Engineer: The target is a DUF4440 domain-containing protein from Stappiaceae: MSLKDEIAGIGVEFAAALNSKNAAGVAAHYTDDCAVMAPGAPRVDGRSGVQAYWQAAIDAGLANVALNTVEVQDFGDTASEVGTLAGSLGDTALQGKYIVLWRKTGEGWRLHRDIWNFDA

The starting nanobody, numbered sequentially, is: QVQLQESGGGTVQPGGSLKLSCSAAPEDSDSIGVMGWFRQAPGQEREFVAGILLYVGSTYYADSVKGRFTISRDNAMNAVYLQMNSVKAEDTAVYYCAANKFYFPSKSESFFTYWGQGTQVTVSS

The two are predicted to dock like this:
Amino acid sequence: MSLKDEIAGIGVEFAAALNSKNAAGVAAHYTDDCAVMAPGAPRVDGRSGVQAYWQAAIDAGLANVALNTVEVQDFGDTASEVGTLAGSLGDTALQGKYIVLWRKTGEGWRLHRDIWNFDA
Amino acid sequence: QVQLQESGGGTVQPGGSLKLSCSAAPEDSDSIGVMGWFRQAPGQEREFVAGILLYVGSTYYADSVKGRFTISRDNAMNAVYLQMNSVKAEDTAVYYCAANKFYFPSKSESFFTYWGQGTQVTVSS
């Protein structure tokens, strides 16, 4: 199984946790000292902050999230992923793209830096 | 923990204008990512009116008020204003200021965690 397939598999689990409204499950995929960088907003630091961020997203109506891994580059204990995203925020359709820097931990690969923006 | 205070409500004739204000304490500014306005007419559910993402200043509106109402913010990002123009009888309601820490352009009442006490707007001849 390639690193790309492994990372894409985690992306499926991540999206499934989001779609089941499980913010704690989403946050568990991040490193302790992670950051998310959402469009139009300051960065959010740390697993606890990131959990609160995704809970707020769920409360705001985030649903039907689909992630598609386009490429992965292997840098040893770090990997970069470029992908596309789709979903909805209430009645608004979302389409966009992201880069994630992944960190290999003793417990597997975790999201370390997560930035995205929307096509529109 | 965040306390929001509305002001500016009152009586206005159809076709007239009114400006509402909502403020939070300056120390709460780091706890607010989005502010907005909801309204509730007697016997109705509370409905979204307008919102603003405080970091970038992006605004969004309910269809029923688009083109007539404008939401804006002060430079300190701890207050927002709702300029109501061309008001109609249907705009009569208690107007509530609402906020959330995070920057989502949500129209959902359940997303907003902080609420003001409300200010009455009455449109009558």

Analyst: All structures and binding outcomes here are computer predictions, not measurements.

Engineer: Is binding gained or reduced with F102L/F111V in the nanobody's CDR3?

Analyst: Reduced, by prediction. F102 lies against target A52, Y53 and A56, and F111 against target A56, D59 and A60. The variant has no reliable placement, perhaps because smaller side chains cover this helix less well. The starting design remains the template.

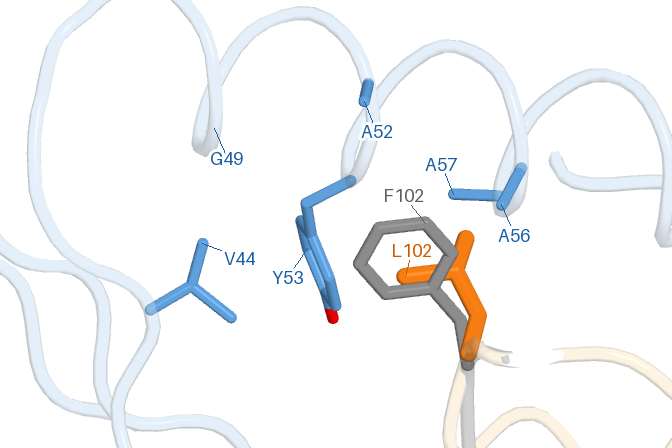
F102L overlaid on the template's pose near target A52, Y53 and A56, with the old side chain gray, the new orange and target residues blue. Only one of the repeated predictions is pictured each time, with dashes for its possible hydrogen bonds; the text follows the consensus of the predictions, so the two can differ.

Engineer: Categorise N100K/S108Y, also in CDR3: affinity-enhancing, affinity-reducing or affinity-neutral.

Analyst: Affinity-reducing, as modelled. N100 only grazes target A56, and S108 target D59. With both enlarged, the binding position becomes uncertain, which such faint contacts don't explain.

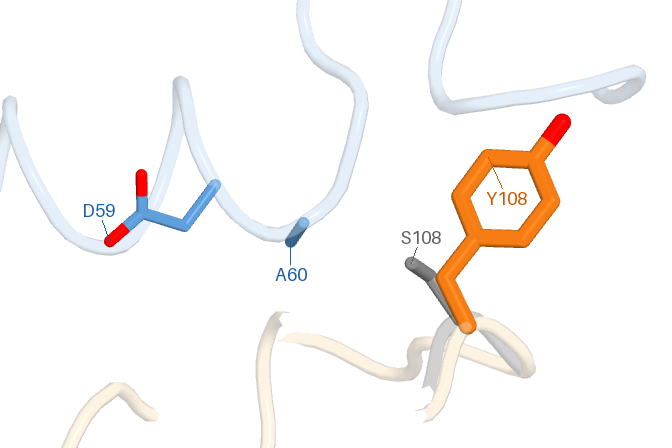
S108Y overlaid on the template's pose beside target D59 and A60.

Engineer: Is F102D/F104Y a favourable change?

Analyst: No, it's predicted to be strongly unfavourable. Binder F104 shares the helix with F102, contacting target Y53, A56, A57 and A60. No dependable pose emerges. Burying aspartate's charge there could be costly, though this pair cannot assign blame.

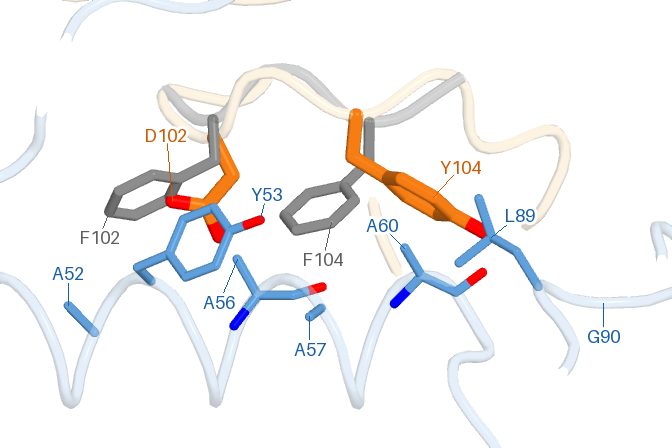
F102D/F104Y overlaid on the template's pose near target Y53, A56 and A60.

Engineer: Does F104Y alone gain or lose binding?

Analyst: It gains predicted binding, and the pose shifts. Y104 leaves the helix for target strand residues L89, L94 and F118. Binder F102 gives up target A52 but picks up A57, A60 and L89, while binder P105 and S106 stop resting on target L89 and A60, respectively. The two rings apparently divide the hydrophobic surface to better effect. This becomes the template, and it points to F102D as the previous step's problem.

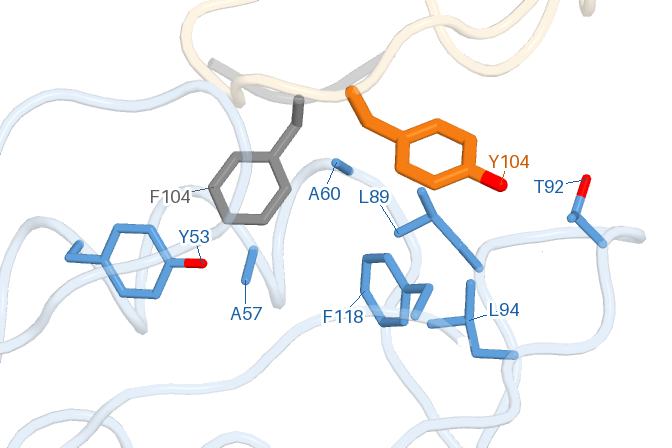
F104Y among target Y53, A57, A60, L89, L94 and F118.

Engineer: How would you categorise F102W/T113K?

Analyst: Strongly affinity-reducing in the prediction. F102 now nestles among target Y53, A56, A57, A60 and L89, while T113, in CDR3, has no lasting contact. The variant has no clear pose. Tryptophan may be too bulky, but the lysine's part is unresolved.

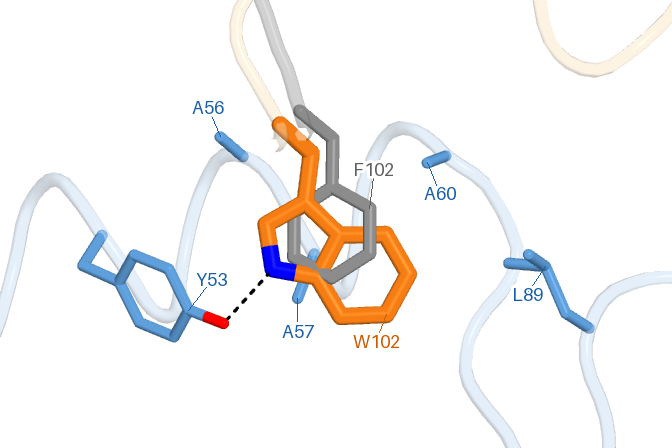
F102W beside target Y53, A56, A57, A60 and L89.

Engineer: Would N100F/F102W be favourable?

Analyst: No, the expected loss is large. Binder N100 only brushes target A60 in this template. Adding a ring there while enlarging the one at 102 leaves the complex unsettled, possibly through crowding along the helix.

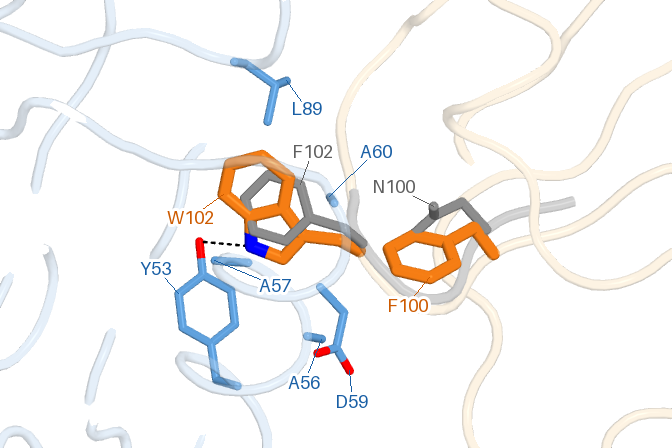
N100F/F102W near target Y53, A56, D59 and A60.

Engineer: Is binding gained or reduced with F102W by itself?

Analyst: Sharply reduced, by prediction. Tryptophan alone is enough to lose a credible pose, so it could account for both preceding results. The space between the target helix and L89 seems to suit phenylalanine's single ring better than a fused pair.

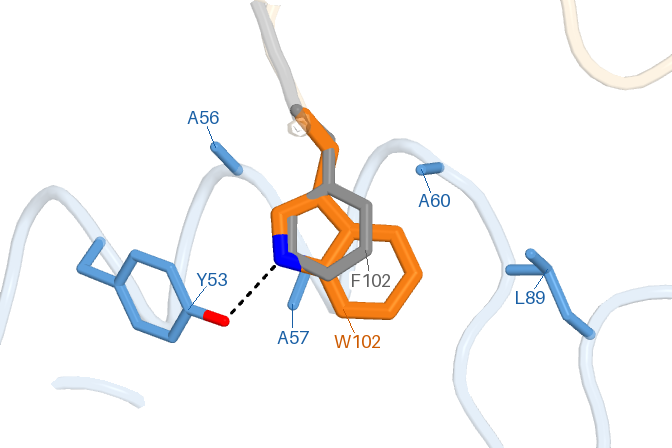
F102W with target Y53, A56, A57, A60 and L89.

Engineer: Which category fits V56T/Y104L?

Analyst: Strongly affinity-reducing, as computed. Binder V56, in CDR2, sits against target loop residue G40, and Y104 against target L89, L94 and F118. Threonine adds polarity and leucine removes a flat ring. Either might explain why the variant cannot be placed reliably.

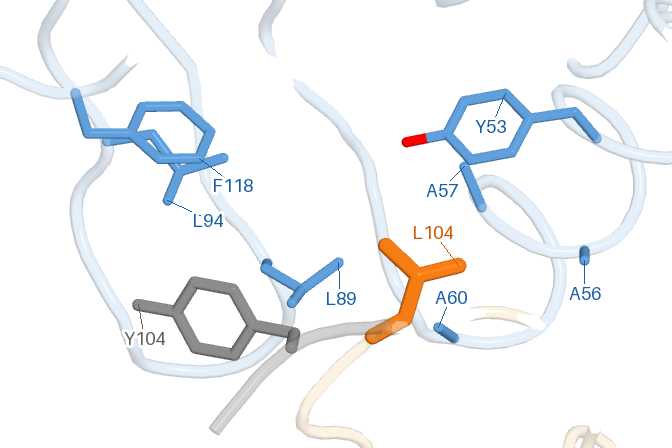
Y104L near target L89, L94 and F118.

Engineer: Is F102Y favourable?

Analyst: No, it's predicted to be very unfavourable. One added hydroxyl leaves no trustworthy pose. F102's surroundings are largely nonpolar, so the hydroxyl may lack room or a hydrogen-bond partner. Being aromatic is evidently not enough here.

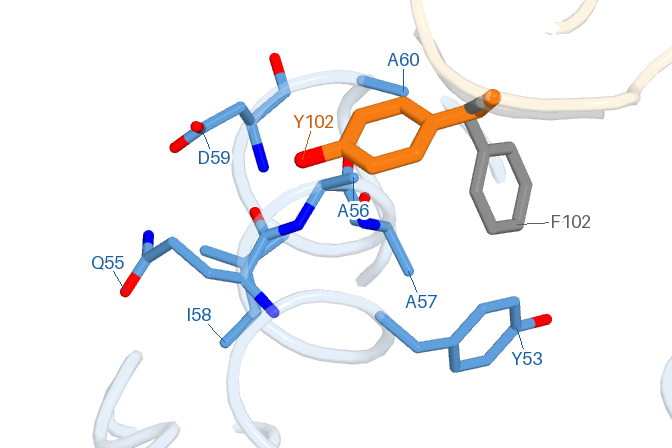
F102Y overlaid on the template's pose beside target Y53, A56, A57 and A60.

Engineer: Does N100F alone raise or lower binding?

Analyst: It lowers predicted binding greatly. A ring replaces asparagine's glancing contact with target A60, and the placement becomes doubtful. That small contact doesn't explain so large an effect.

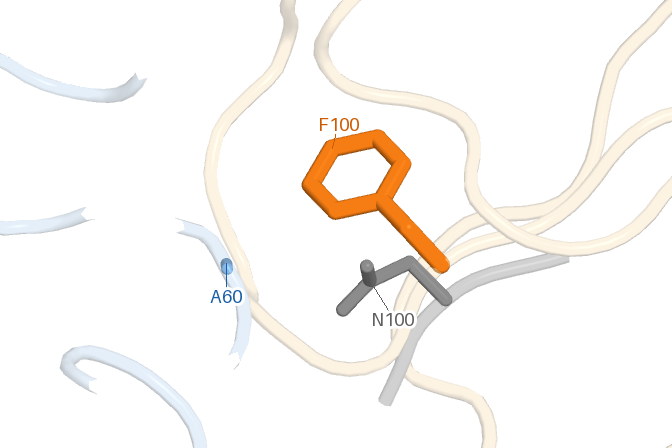
N100F beside target A60.

Engineer: Categorise N100Y/Y103F.

Analyst: Strongly affinity-reducing, as modelled. Binder Y103, in CDR3, covers target loop residues G40, A41 and P42. This pair removes its hydroxyl and puts a ring at 100, and no convincing pose results. Since a ring at 100 has already hurt on its own, Y103F isn't necessarily responsible.

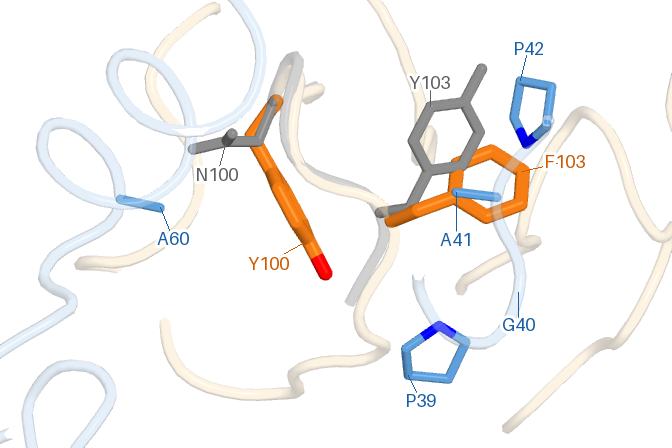
N100Y/Y103F overlaid on the template's pose with target G40, A41, P42 and A60.

Engineer: Is Y55M/F102L a favourable change?

Analyst: No, it's heavily unfavourable by prediction. Binder Y55, in CDR2, rests on target A41 and P42, and aromatic rings often pair well with proline. Losing both that ring and the helix-facing one at 102 leaves no well-defined pose, though their effects can't be separated.

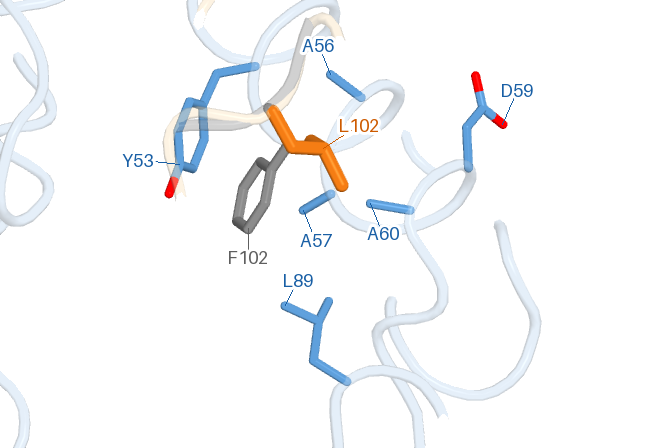
F102L overlaid on the template's pose near target Y53, A56, A57, A60 and L89.

Engineer: Is binding gained or reduced with N100F/T113K?

Analyst: Gained, by a large predicted margin. Where N100 skimmed target A60, F100 lies against D59 and A60. K113 comes lightly into touch with target D59, and binder K101 gains contact with target A56. Extra positive charge near that aspartate may help the ring settle. N100F alone was harmful, so its value depends on K113, which hasn't been tried alone on that template. Both changes enter the new template.

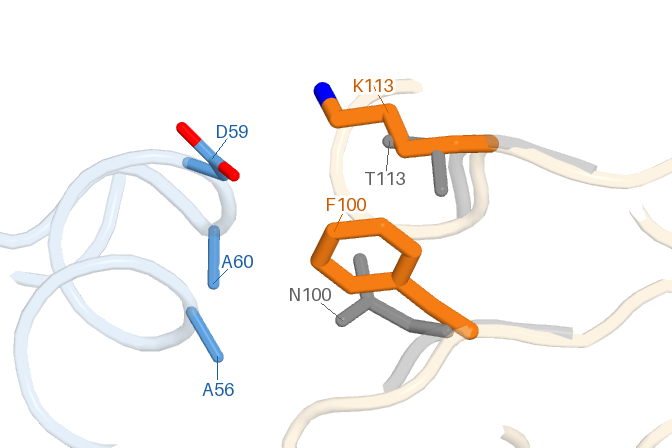
N100F/T113K beside target A56, D59 and A60.

Engineer: What category does Y104F fall into?

Analyst: Affinity-reducing, as computed. F104 keeps target L89, L94 and F118 and adds T92, yet fares worse. The predictions again prefer tyrosine, although the contacts don't reveal what its hydroxyl contributes. Y104 stays.

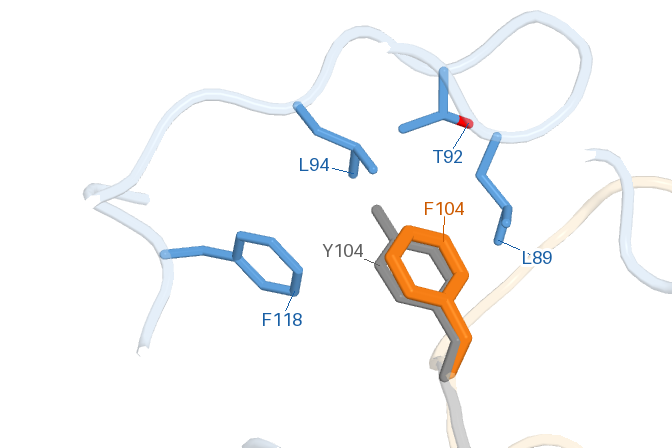
Y104F with target L89, T92, L94 and F118.

Engineer: Would Y104M be favourable?

Analyst: No, the predicted drop is large. Methionine is hydrophobic but flexible, and unlike phenylalanine it sustains no clear pose. The target patch of L89, L94 and F118 seems to prefer a rigid, flat ring.

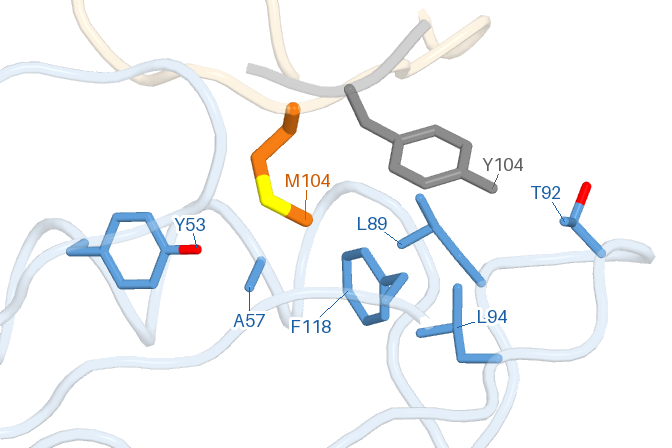
Y104M near target L89, T92, L94 and F118.

Engineer: Does Y104F/F111L gain or lose binding?

Analyst: It loses a great deal, by prediction. Binder F111 now spans target A60 and L89, and this variant has no dependable placement. Y104F alone keeps its pose, so the further damage points to F111L, at least alongside F104. Leucine may be too small to bridge helix and strand.

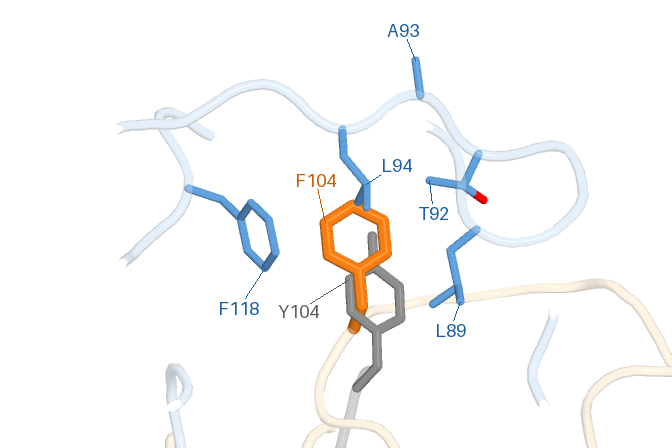
Y104F beside target L89, T92, L94 and F118.

Engineer: How do you categorise F100N/Y104F?

Analyst: Affinity-reducing, as modelled. Asparagine gives up F100's hold on target D59 and A60, and binder K101 loses target A56. F104 again meets target L89, T92, L94 and F118. The ring at 100 may help position K101, but Y104F is harmful by itself, so the cost of F100N is unclear.

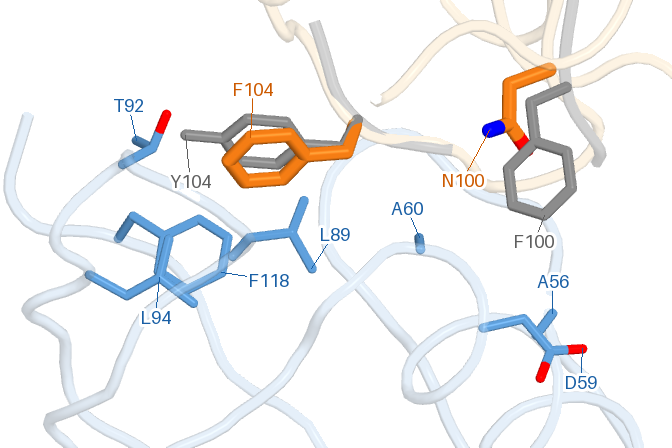
F100N/Y104F with target A56, D59, A60, L89, L94 and F118.

Engineer: Is Y103V/Y104W favourable?

Analyst: No, it's predicted to be markedly unfavourable. Valine removes the ring covering target G40, A41 and P42, while tryptophan enlarges the one against target L89, L94 and F118. No reliable pose remains, and either change could be the cause.

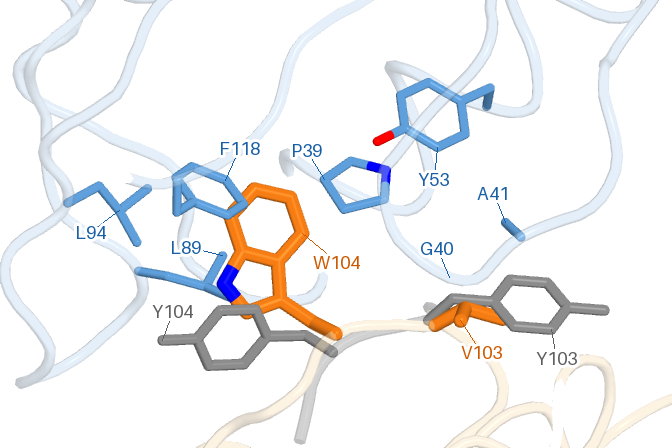
Y103V/Y104W near target G40, A41, L89, L94 and F118.

Engineer: Which design is best overall?

Analyst: The one carrying N100F/F104Y/T113K. Its predicted binding is far better than the start's, with moderate confidence in the interface. Its sequence is: QVQLQESGGGTVQPGGSLKLSCSAAPEDSDSIGVMGWFRQAPGQEREFVAGILLYVGSTYYADSVKGRFTISRDNAMNAVYLQMNSVKAEDTAVYYCAAFKFYYPSKSESFFKYWGQGTQVTVSS

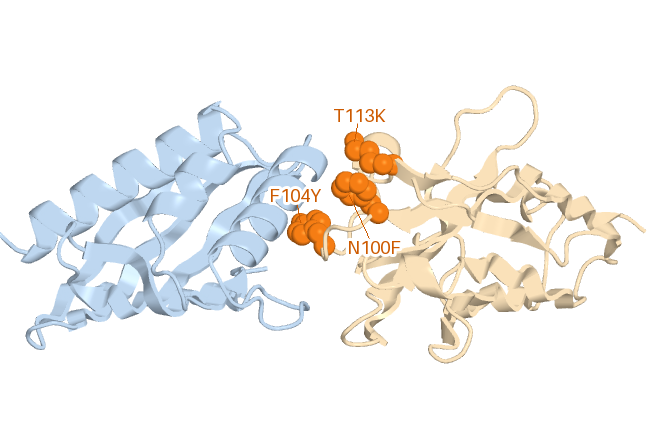
The whole final complex, with the target pale blue, the binder pale orange and side chains that differ from the start as orange spheres.

Engineer: What does this target want from a binder?

Analyst: The predictions favour aromatic rings of particular sizes over a mostly hydrophobic surface. Binder 102 needs phenylalanine against target Y53, A56, A57, A60 and L89. Binder 104 does best with tyrosine on target L89, L94 and F118, with phenylalanine a weaker substitute, and binder F111 links target A60 to L89.

At target D59, they favour binder F100 together with K113, alongside binder K101, which forms a salt bridge to that aspartate. Binder Y55, V56 and Y103 cover the target's G40 to P42 loop. They are worth keeping, though none was changed alone.

The predictions argue against tryptophan, tyrosine or aspartate at binder 102, methionine at 104, and a ring at 100 without K113. Every variant that trades an interface ring for an aliphatic side chain also fares worse.